# Fitting an antibody Fv to a charged and greasy helix patch

The target is a cysteine-rich CPCC domain-containing protein from Sphingomonadales. The site poses a mixed chemical problem. One helix presents Thr57, Arg60, Gln61, Tyr63, Ile64, Arg65 and Ile66, so greasy side chains sit among positive charges. Pro71 and Leu74 extend the greasy area, while loops bring in Asp15, Asp40 and several cysteines. A binder has to bury the oily parts without stranding the charges.

Target: MSHDAPFKRCCPCCDNRTLDEHADYEICPVCFWEDDGQDDESANEIWGGANGDISLTAARQNYIRIGAADPKNLRHVRAPTEAEAAR

The binder is an antibody Fv, numbered sequentially along each chain.

Starting design: VH: QVQLKESGPGLVAPSQSLSITCTVSGFSLTRAAFNWVRQPPEKGLEWLGMIWFDGNTNYNSALKSRLSITKDNSKSQVFLKMNSLQTDDTARYYCAMVYDGDGFHYWGQGTLVTVSA VL: NIMMTQSPSSLAVSAGEKVTMSCKSSQSLLDEEVELIALAWYQQKPGQSPKLLIYWASRRYSGVPDRFTGSGSGTDFTLTINSVQTEDLAVYYCHQSLSGHTFGGGTKLEIK

In this design, VH Trp52 and Phe53 cover Gln61 and Ile64, and Phe53 also reaches Thr57. VH Arg31 pairs with Asp15 but sits close to Arg60. VH Asp100 lies against Tyr63, and Gly101 pairs backbone to backbone with Tyr63 and Ile64. On VL, Asp31 and Glu33 form salt bridges with Arg65, while Val34, Leu36 and Trp56 cover Ile66, Pro71 and Leu74 between them.

All the structures and binding verdicts here are computed; nobody has measured them. Each trial is compared with the baseline, the best design so far, and its mutations carry forward only if it becomes the new baseline.

## 1. VH p.Ala33Phe with VH p.Asp100Glu

Ala33, in CDR-H1, makes only light contact with the target's Ile64. Asp100, in CDR-H3, rests on Tyr63. The first mutation adds a large aromatic ring; the second keeps the negative charge on a longer side chain.

The pair is less likely to bind, by the model, and the baseline stays. No reliable placement emerges, so there are no new contacts to read. Extra bulk at either position may be hard to fit, but the trial doesn't separate the two.

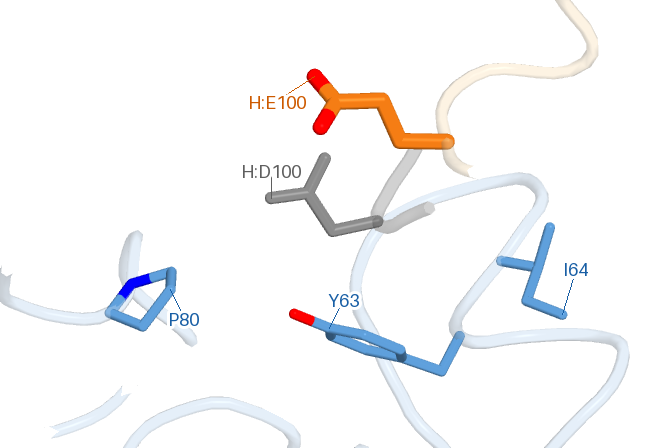
Close-up of VH p.Asp100Glu near the target's Tyr63, Ile64 and Pro80, with the old side chain gray, the new one orange and target residues blue. In every panel, a dashed line is a polar contact in that particular model; a bond that most other predictions lack is treated as absent in the text.

## 2. VH p.His105Ser

His105 lies in CDR-H3 but has no steady contact with the target. Serine is smaller and cannot carry histidine's partial positive charge.

The calculation disfavors this mutation, and the baseline is unchanged. The new interface isn't predicted with confidence. As the old residue touches nothing on the target, the contacts don't explain the result.

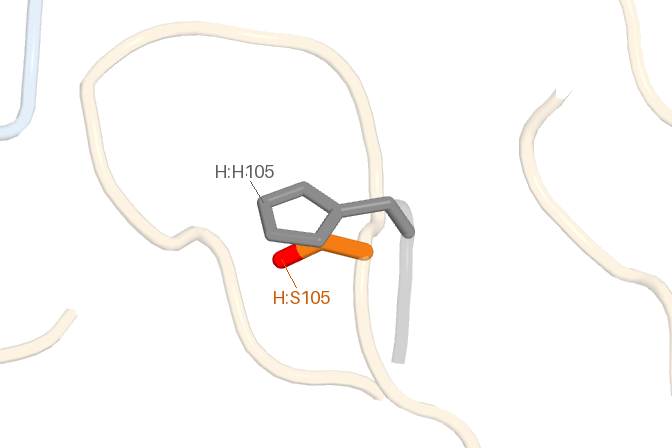
Close-up of VH p.His105Ser, with no target residue close enough to be drawn.

## 3. VH p.Phe27Ile, VH p.Ala32Val and VL p.Leu36Gln

Two of these mutations are in CDR-H1, where Phe27 grazes Arg87 and Ala32 grazes Ile64. The third is in CDR-L1, where Leu36 packs against Leu74.

By the model, the triple mutant is less likely to bind than the baseline, which stays in place. Its pose is too uncertain to interpret. Polar glutamine is a poor chemical match for a leucine neighbor, which may contribute, though the three effects can't be told apart.

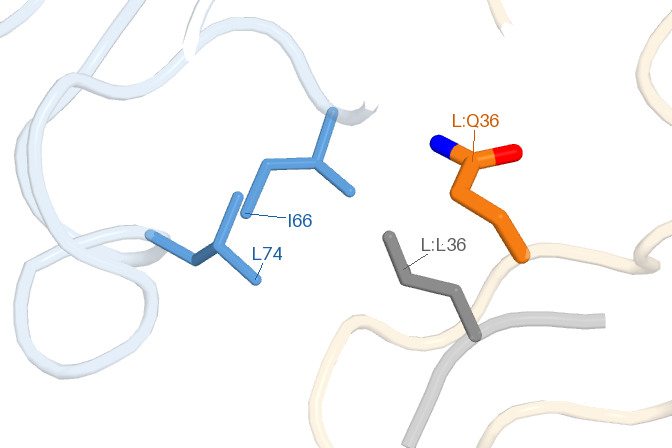
Close-up of VL p.Leu36Gln beside the target's Ile66 and Leu74.

## 4. VH p.Asp100Pro with VH p.Gly101Trp

Both residues are in CDR-H3. Asp100 packs on Tyr63, and Gly101 makes the backbone pairing with Tyr63 and Ile64.

This pair is disfavored by the calculation, so the baseline holds. The model offers no dependable arrangement. Tryptophan is far larger than glycine and may not fit so close to the target's backbone, but proline's share is unknown.

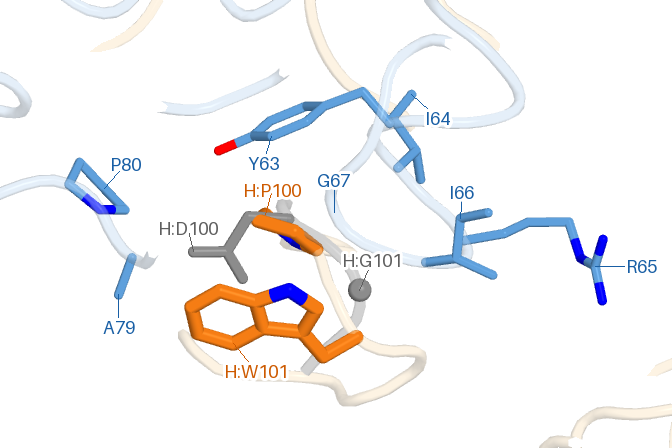
Close-up of VH p.Asp100Pro and VH p.Gly101Trp among target residues including Tyr63, Ile64, Arg65 and Ile66.

## 5. VH p.Ala33Asn

Ala33 comes up again, this time alone. Its small methyl group lightly touches Ile64, and asparagine puts a larger, polar side chain there.

Binding becomes less likely, by the model, and the baseline remains. No trustworthy contacts can be listed for the new residue. A bigger polar group facing isoleucine is a plausible cause.

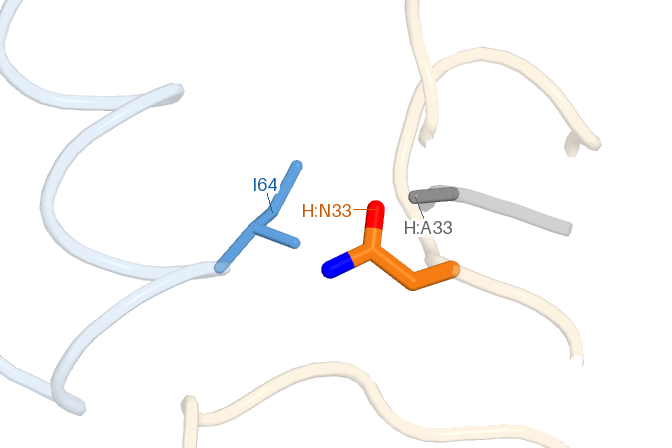
Close-up of VH p.Ala33Asn next to the target's Ile64.

## 6. VL p.Leu36Pro

Leu36 fills space against Leu74 from CDR-L1. Proline is also nonpolar, but it is smaller and more rigid.

The calculation disfavors the swap, and leucine stays in the baseline. The predicted pose is again unreliable. Proline may simply fill the greasy space less well than leucine.

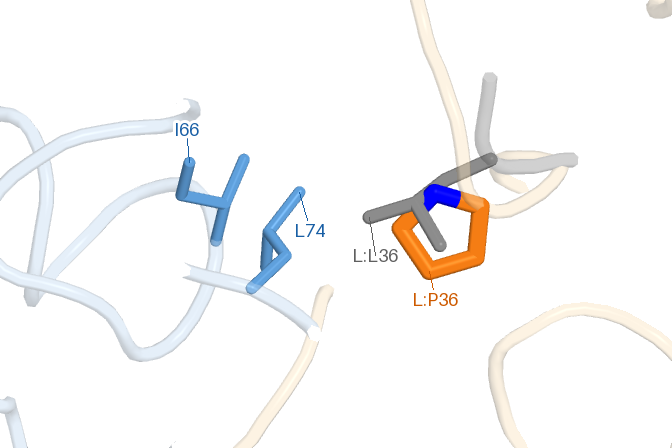
Close-up of VL p.Leu36Pro, laid onto the earlier design's pose, near the target's Ile66 and Leu74.

## 7. VH p.Phe53Pro

Phe53, in CDR-H2, packs on Thr57, Gln61 and Ile64. Proline gives up the aromatic ring for a compact, rigid side chain.

This mutation is strongly favored by the calculation and becomes the new baseline. Pro53 keeps the packing on Gln61 and Ile64 but not on Thr57. Elsewhere, VH Arg31 now also packs on Arg60, and VL Glu33 on Pro71. A smaller nonpolar residue may let the surrounding surfaces settle closer together.

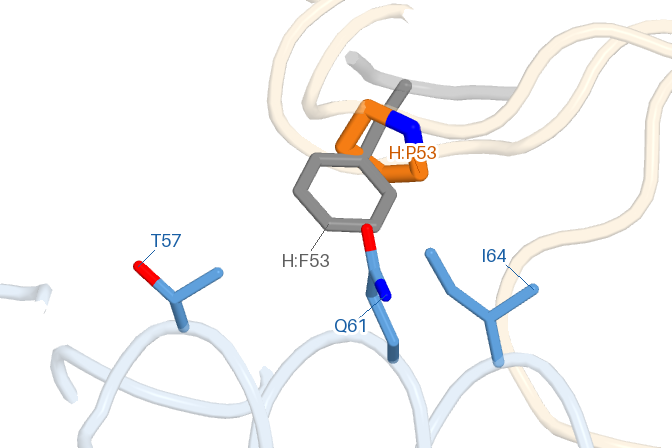
Close-up of VH p.Phe53Pro over the target's Thr57, Gln61 and Ile64.

## 8. VH p.Arg31Pro, VH p.Ala33Pro and VH p.Asp100Thr

In the new baseline, Arg31 packs on Asp15 and Arg60 and forms a salt bridge with Asp15, despite the like charge of Arg60. Ala33 still brushes Ile64, and Asp100 still packs on Tyr63.

The triple mutant is far less likely to bind, by the model, so all three are dropped. No confident interface remains to describe. At position 31, proline has neither arginine's charge nor its reach, which may account for part of the fall.

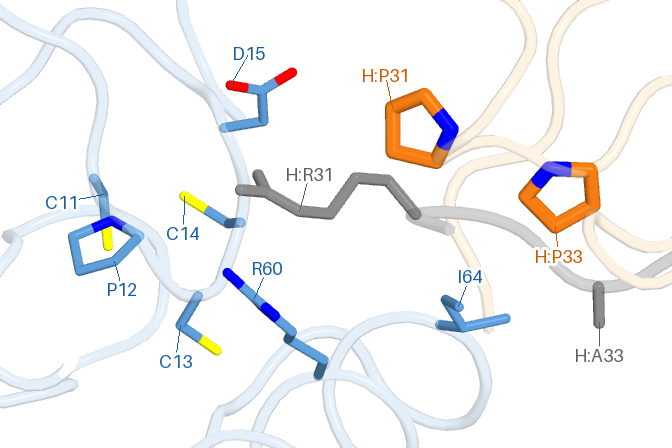
Close-up of VH p.Arg31Pro and VH p.Ala33Pro near target residues including Asp15, Arg60 and Ile64.

## 9. VH p.Asp54Ser, VH p.Asp100Leu and VH p.Gly101Ser

Asp54, in CDR-H2, uses its backbone to hydrogen-bond Gln61. Asp100 packs on Tyr63, and Gly101 supplies the backbone pairing with Tyr63 and Ile64.

The calculation strongly disfavors this set, and the baseline stands. Here the pose is readable, and it has shifted. Ser54 has no steady contact. Leu100 still packs on Tyr63 and now pairs through its backbone with Ile64, while Ser101 pairs with Arg65 instead. VH Arg31 loses its packing on Asp15 and Arg60 but gains a hydrogen bond to Asn16, and VH Trp52 now packs on Arg65. The altered backbone pairing may be costly, though no single mutation can be blamed.

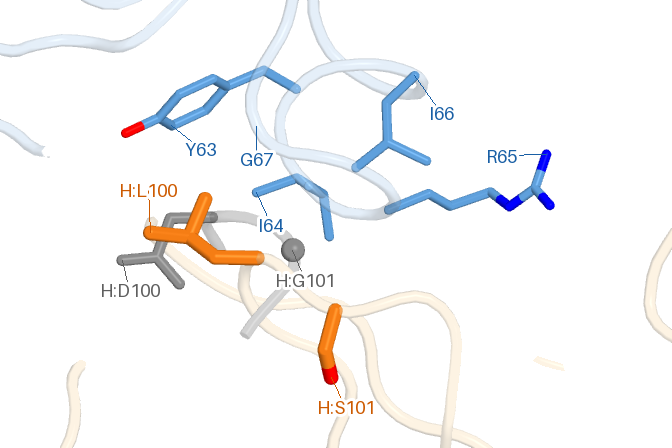
Close-up of VH p.Asp100Leu and VH p.Gly101Ser near target residues including Tyr63, Ile64 and Arg65.

## 10. VH p.Val98Thr, VH p.Asp102Ala and VH p.Phe104Met

All three are in CDR-H3. Val98 just touches Ile64; Asp102 and Phe104 have no steady target contact.

The trio is more likely to bind, by the model, and joins Pro53 in the new baseline. Thr98 packs on Ile64, while Ala102 and Met104 still make no steady contact. VH Asp54 now packs on Gln61 and VL Leu36 on Ile66, but VL Glu33 loses both its salt bridge with Arg65 and its packing on Pro71. Threonine's methyl group suits Ile64, yet the gain belongs to the set.

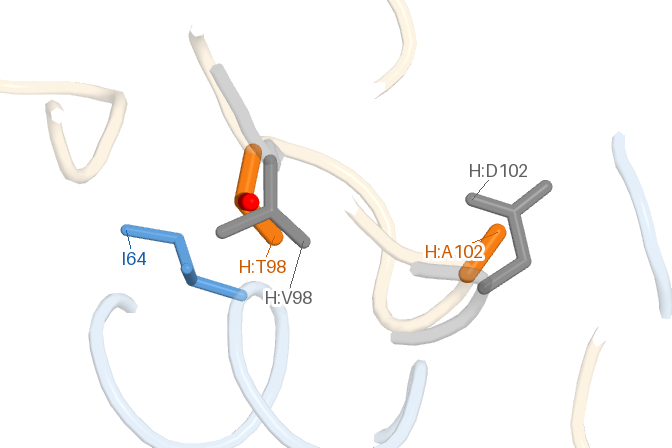
Close-up of VH p.Val98Thr and VH p.Asp102Ala near the target's Ile64.

## 11. VH p.Pro53Phe with VH p.Gly101Val

The first mutation restores the starting residue where proline packs on Gln61 and Ile64. The second puts a branched side chain on the glycine that pairs with Tyr63 and Ile64.

Together they are strongly disfavored by the calculation, and the baseline keeps Pro53 and Gly101. The model finds no clear pose. Added bulk at both places is a reasonable suspect, with the shares unresolved.

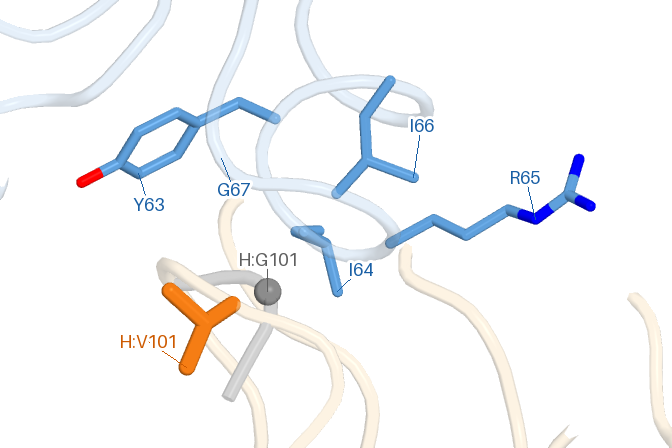
Close-up of VH p.Gly101Val near target residues including Tyr63, Ile64 and Arg65.

## 12. VL p.Leu36Ile

Leu36 now packs on both Ile66 and Leu74. Isoleucine has the same size and greasiness but branches differently.

The mutation leaves the design less likely to bind, by the model, so leucine stays. Ile36 packs on the same two residues, so the listed contacts don't explain the loss. A subtle difference in shape is possible.

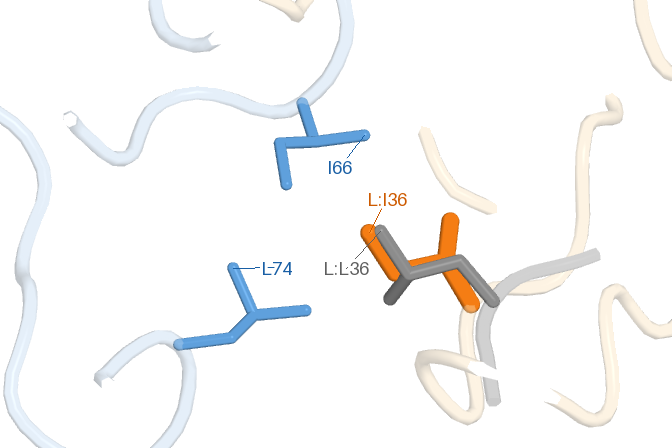
Close-up of VL p.Leu36Ile against the target's Ile66 and Leu74.

## 13. VH p.Asp54Leu, VH p.Tyr99Arg and VL p.Val34Pro

Asp54 packs on Gln61 and hydrogen-bonds it through its backbone. Tyr99, in CDR-H3, lightly touches Tyr63, Ile64 and Arg87. Val34, in CDR-L1, packs on Ile66, Pro71 and Leu74.

The calculation neither favors nor disfavors the trio to any real degree, and the baseline is kept. Leu54 only grazes Thr57, while Pro34 keeps all of valine's contacts. Arg99 hydrogen-bonds Asn16 and the backbone of Asp15 and Ala85, but sits near the like-charged Arg87. Pro53 loses Gln61, Thr98 loses Ile64, and VL Asp31 loses its salt bridge with Arg65. New polar contacts may roughly offset these losses.

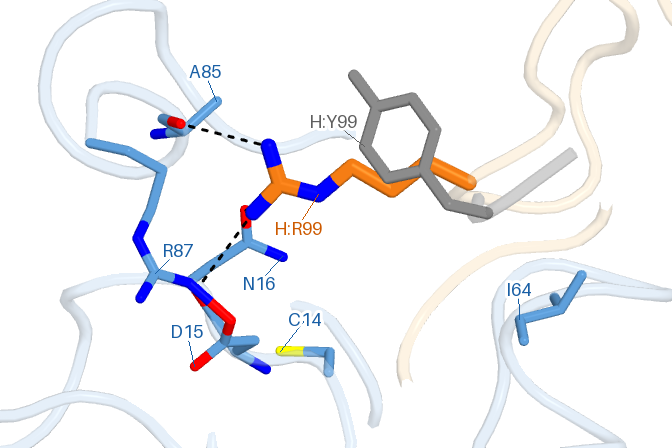
Close-up of VH p.Tyr99Arg near target residues including Asp15, Asn16, Ala85 and Arg87.

## 14. VH p.Ala33Val, VH p.Asp54Thr and VH p.Asp100Met

Ala33 touches Ile64 lightly, Asp54 packs on and hydrogen-bonds Gln61, and Asp100 packs on Tyr63.

By the model, this combination is far less likely to bind, and none of it is carried forward. Yet Val33 packs on Ile64, Thr54 keeps a hydrogen bond to Gln61, and Met100 packs on both Tyr63 and Pro80. The one loss elsewhere is Pro53's packing on Gln61. These contacts don't explain so large a drop.

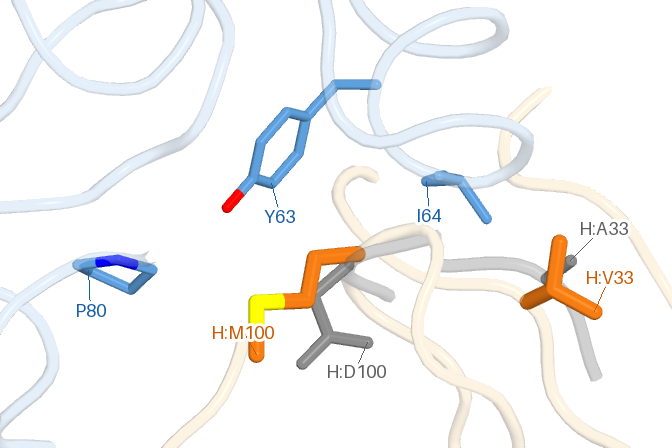
Close-up of VH p.Ala33Val and VH p.Asp100Met near the target's Tyr63, Ile64 and Pro80.

## 15. VH p.Arg31Tyr with VH p.His105Ser

Arg31 now forms salt bridges with Asp15 and Asp40 while packing on Arg60, whose charge it shares. His105 still has no steady contact with the target.

The pair is favored by the calculation and becomes the new baseline. Tyr31 packs on Cys13, Asp15 and Arg60, VH Thr30 also packs on Arg60, and Ser105 touches nothing steadily. Tyrosine gives up two salt bridges but removes the like charge beside Arg60, which may help. Serine's part is unclear, since it was disfavored alone in an earlier baseline.

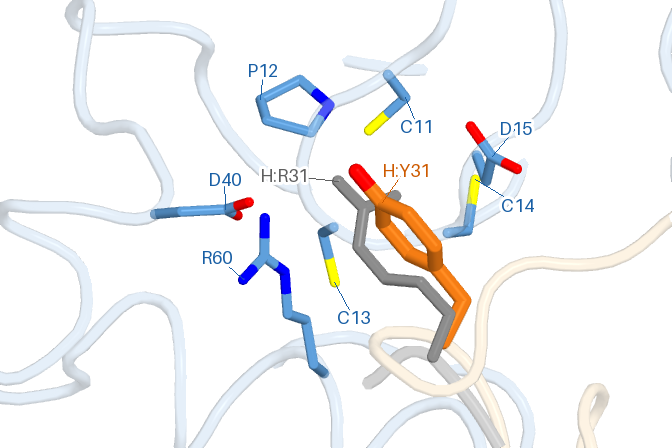
Close-up of VH p.Arg31Tyr near target residues including Cys13, Asp15, Asp40 and Arg60.

## 16. VH p.Tyr99Phe with VH p.Asp100Tyr

Tyr99 makes light contact with Tyr63, Ile64 and Arg87, and Asp100 packs on Tyr63. The mutations remove one hydroxyl and replace a small acid with a large aromatic.

The result is less likely to bind, by the model, so the baseline keeps Tyr99 and Asp100. Phe99 repeats the old light touches. Tyr100 packs on Tyr63, Gly67 and Pro80, VH Tyr31 adds Pro12, and VH Ala102 gains a backbone pairing with Ile64. In exchange, Gly101 loses its pairing with Tyr63, Thr30 loses Arg60, and VL Leu36 loses Leu74. The wider contact at position 100 may not repay those losses.

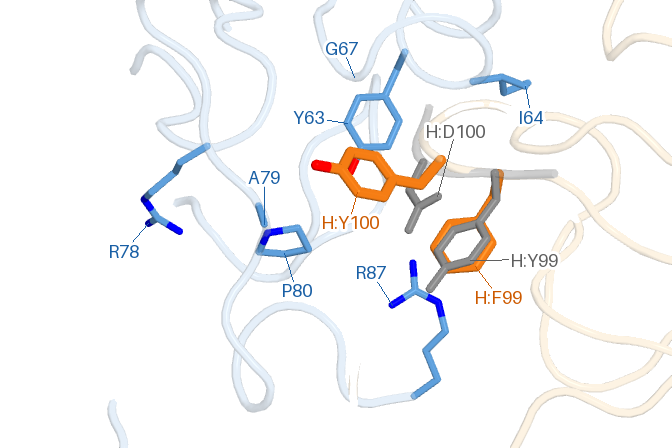
Close-up of VH p.Tyr99Phe and VH p.Asp100Tyr near target residues including Tyr63, Ile64, Pro80 and Arg87.

## The final design

The last baseline is the best design overall, and the calculation strongly favors it over the start. It carries VH p.Arg31Tyr, p.Phe53Pro, p.Val98Thr, p.Asp102Ala, p.Phe104Met and p.His105Ser, with VL unchanged.

Final design: VH: QVQLKESGPGLVAPSQSLSITCTVSGFSLTYAAFNWVRQPPEKGLEWLGMIWPDGNTNYNSALKSRLSITKDNSKSQVFLKMNSLQTDDTARYYCAMTYDGAGMSYWGQGTLVTVSA VL: NIMMTQSPSSLAVSAGEKVTMSCKSSQSLLDEEVELIALAWYQQKPGQSPKLLIYWASRRYSGVPDRFTGSGSGTDFTLTINSVQTEDLAVYYCHQSLSGHTFGGGTKLEIK

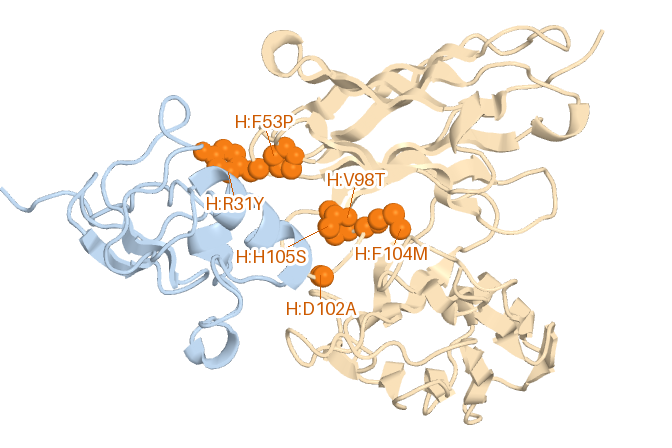
The whole final complex, with the target pale blue, the binder pale orange and the side chains that differ from the start shown as orange spheres.

## What this target wants from a binder

The predictions favor a compact nonpolar residue at VH 53, over Gln61 and Ile64. Proline there is the clearest lesson, because it was tested alone. Beside it, VH Trp52 covers the same two residues throughout, though no trial mutates it.

Near Arg60 and Asp15, VH 31 seems to want an uncharged aromatic with reach. Tyrosine does well there, but only alongside a second mutation; proline appears in a set that does badly.

In CDR-H3, keep Gly101 for its backbone pairing and Asp100 against Tyr63. Every set that changes either one is disfavored, though neither is ever tested alone. Threonine at VH 98 suits Ile64, again as part of a set. Keep VH 33 small: asparagine fails alone in the predictions, and larger residues fail in combination.

On VL, position 36 wants leucine itself facing Ile66 and Leu74, since proline and isoleucine are each disfavored alone. Val34 and Trp56 add greasy cover, and proline at 34 keeps the same contacts within a neutral set. Asp31 supplies an acid for Arg65, but its value is untested.

Above all, avoid bulk where the chains run close, polar groups against the greasy patch, and positive charge beside Arg60. More contacts don't guarantee a better prediction: several disfavored variants gain some.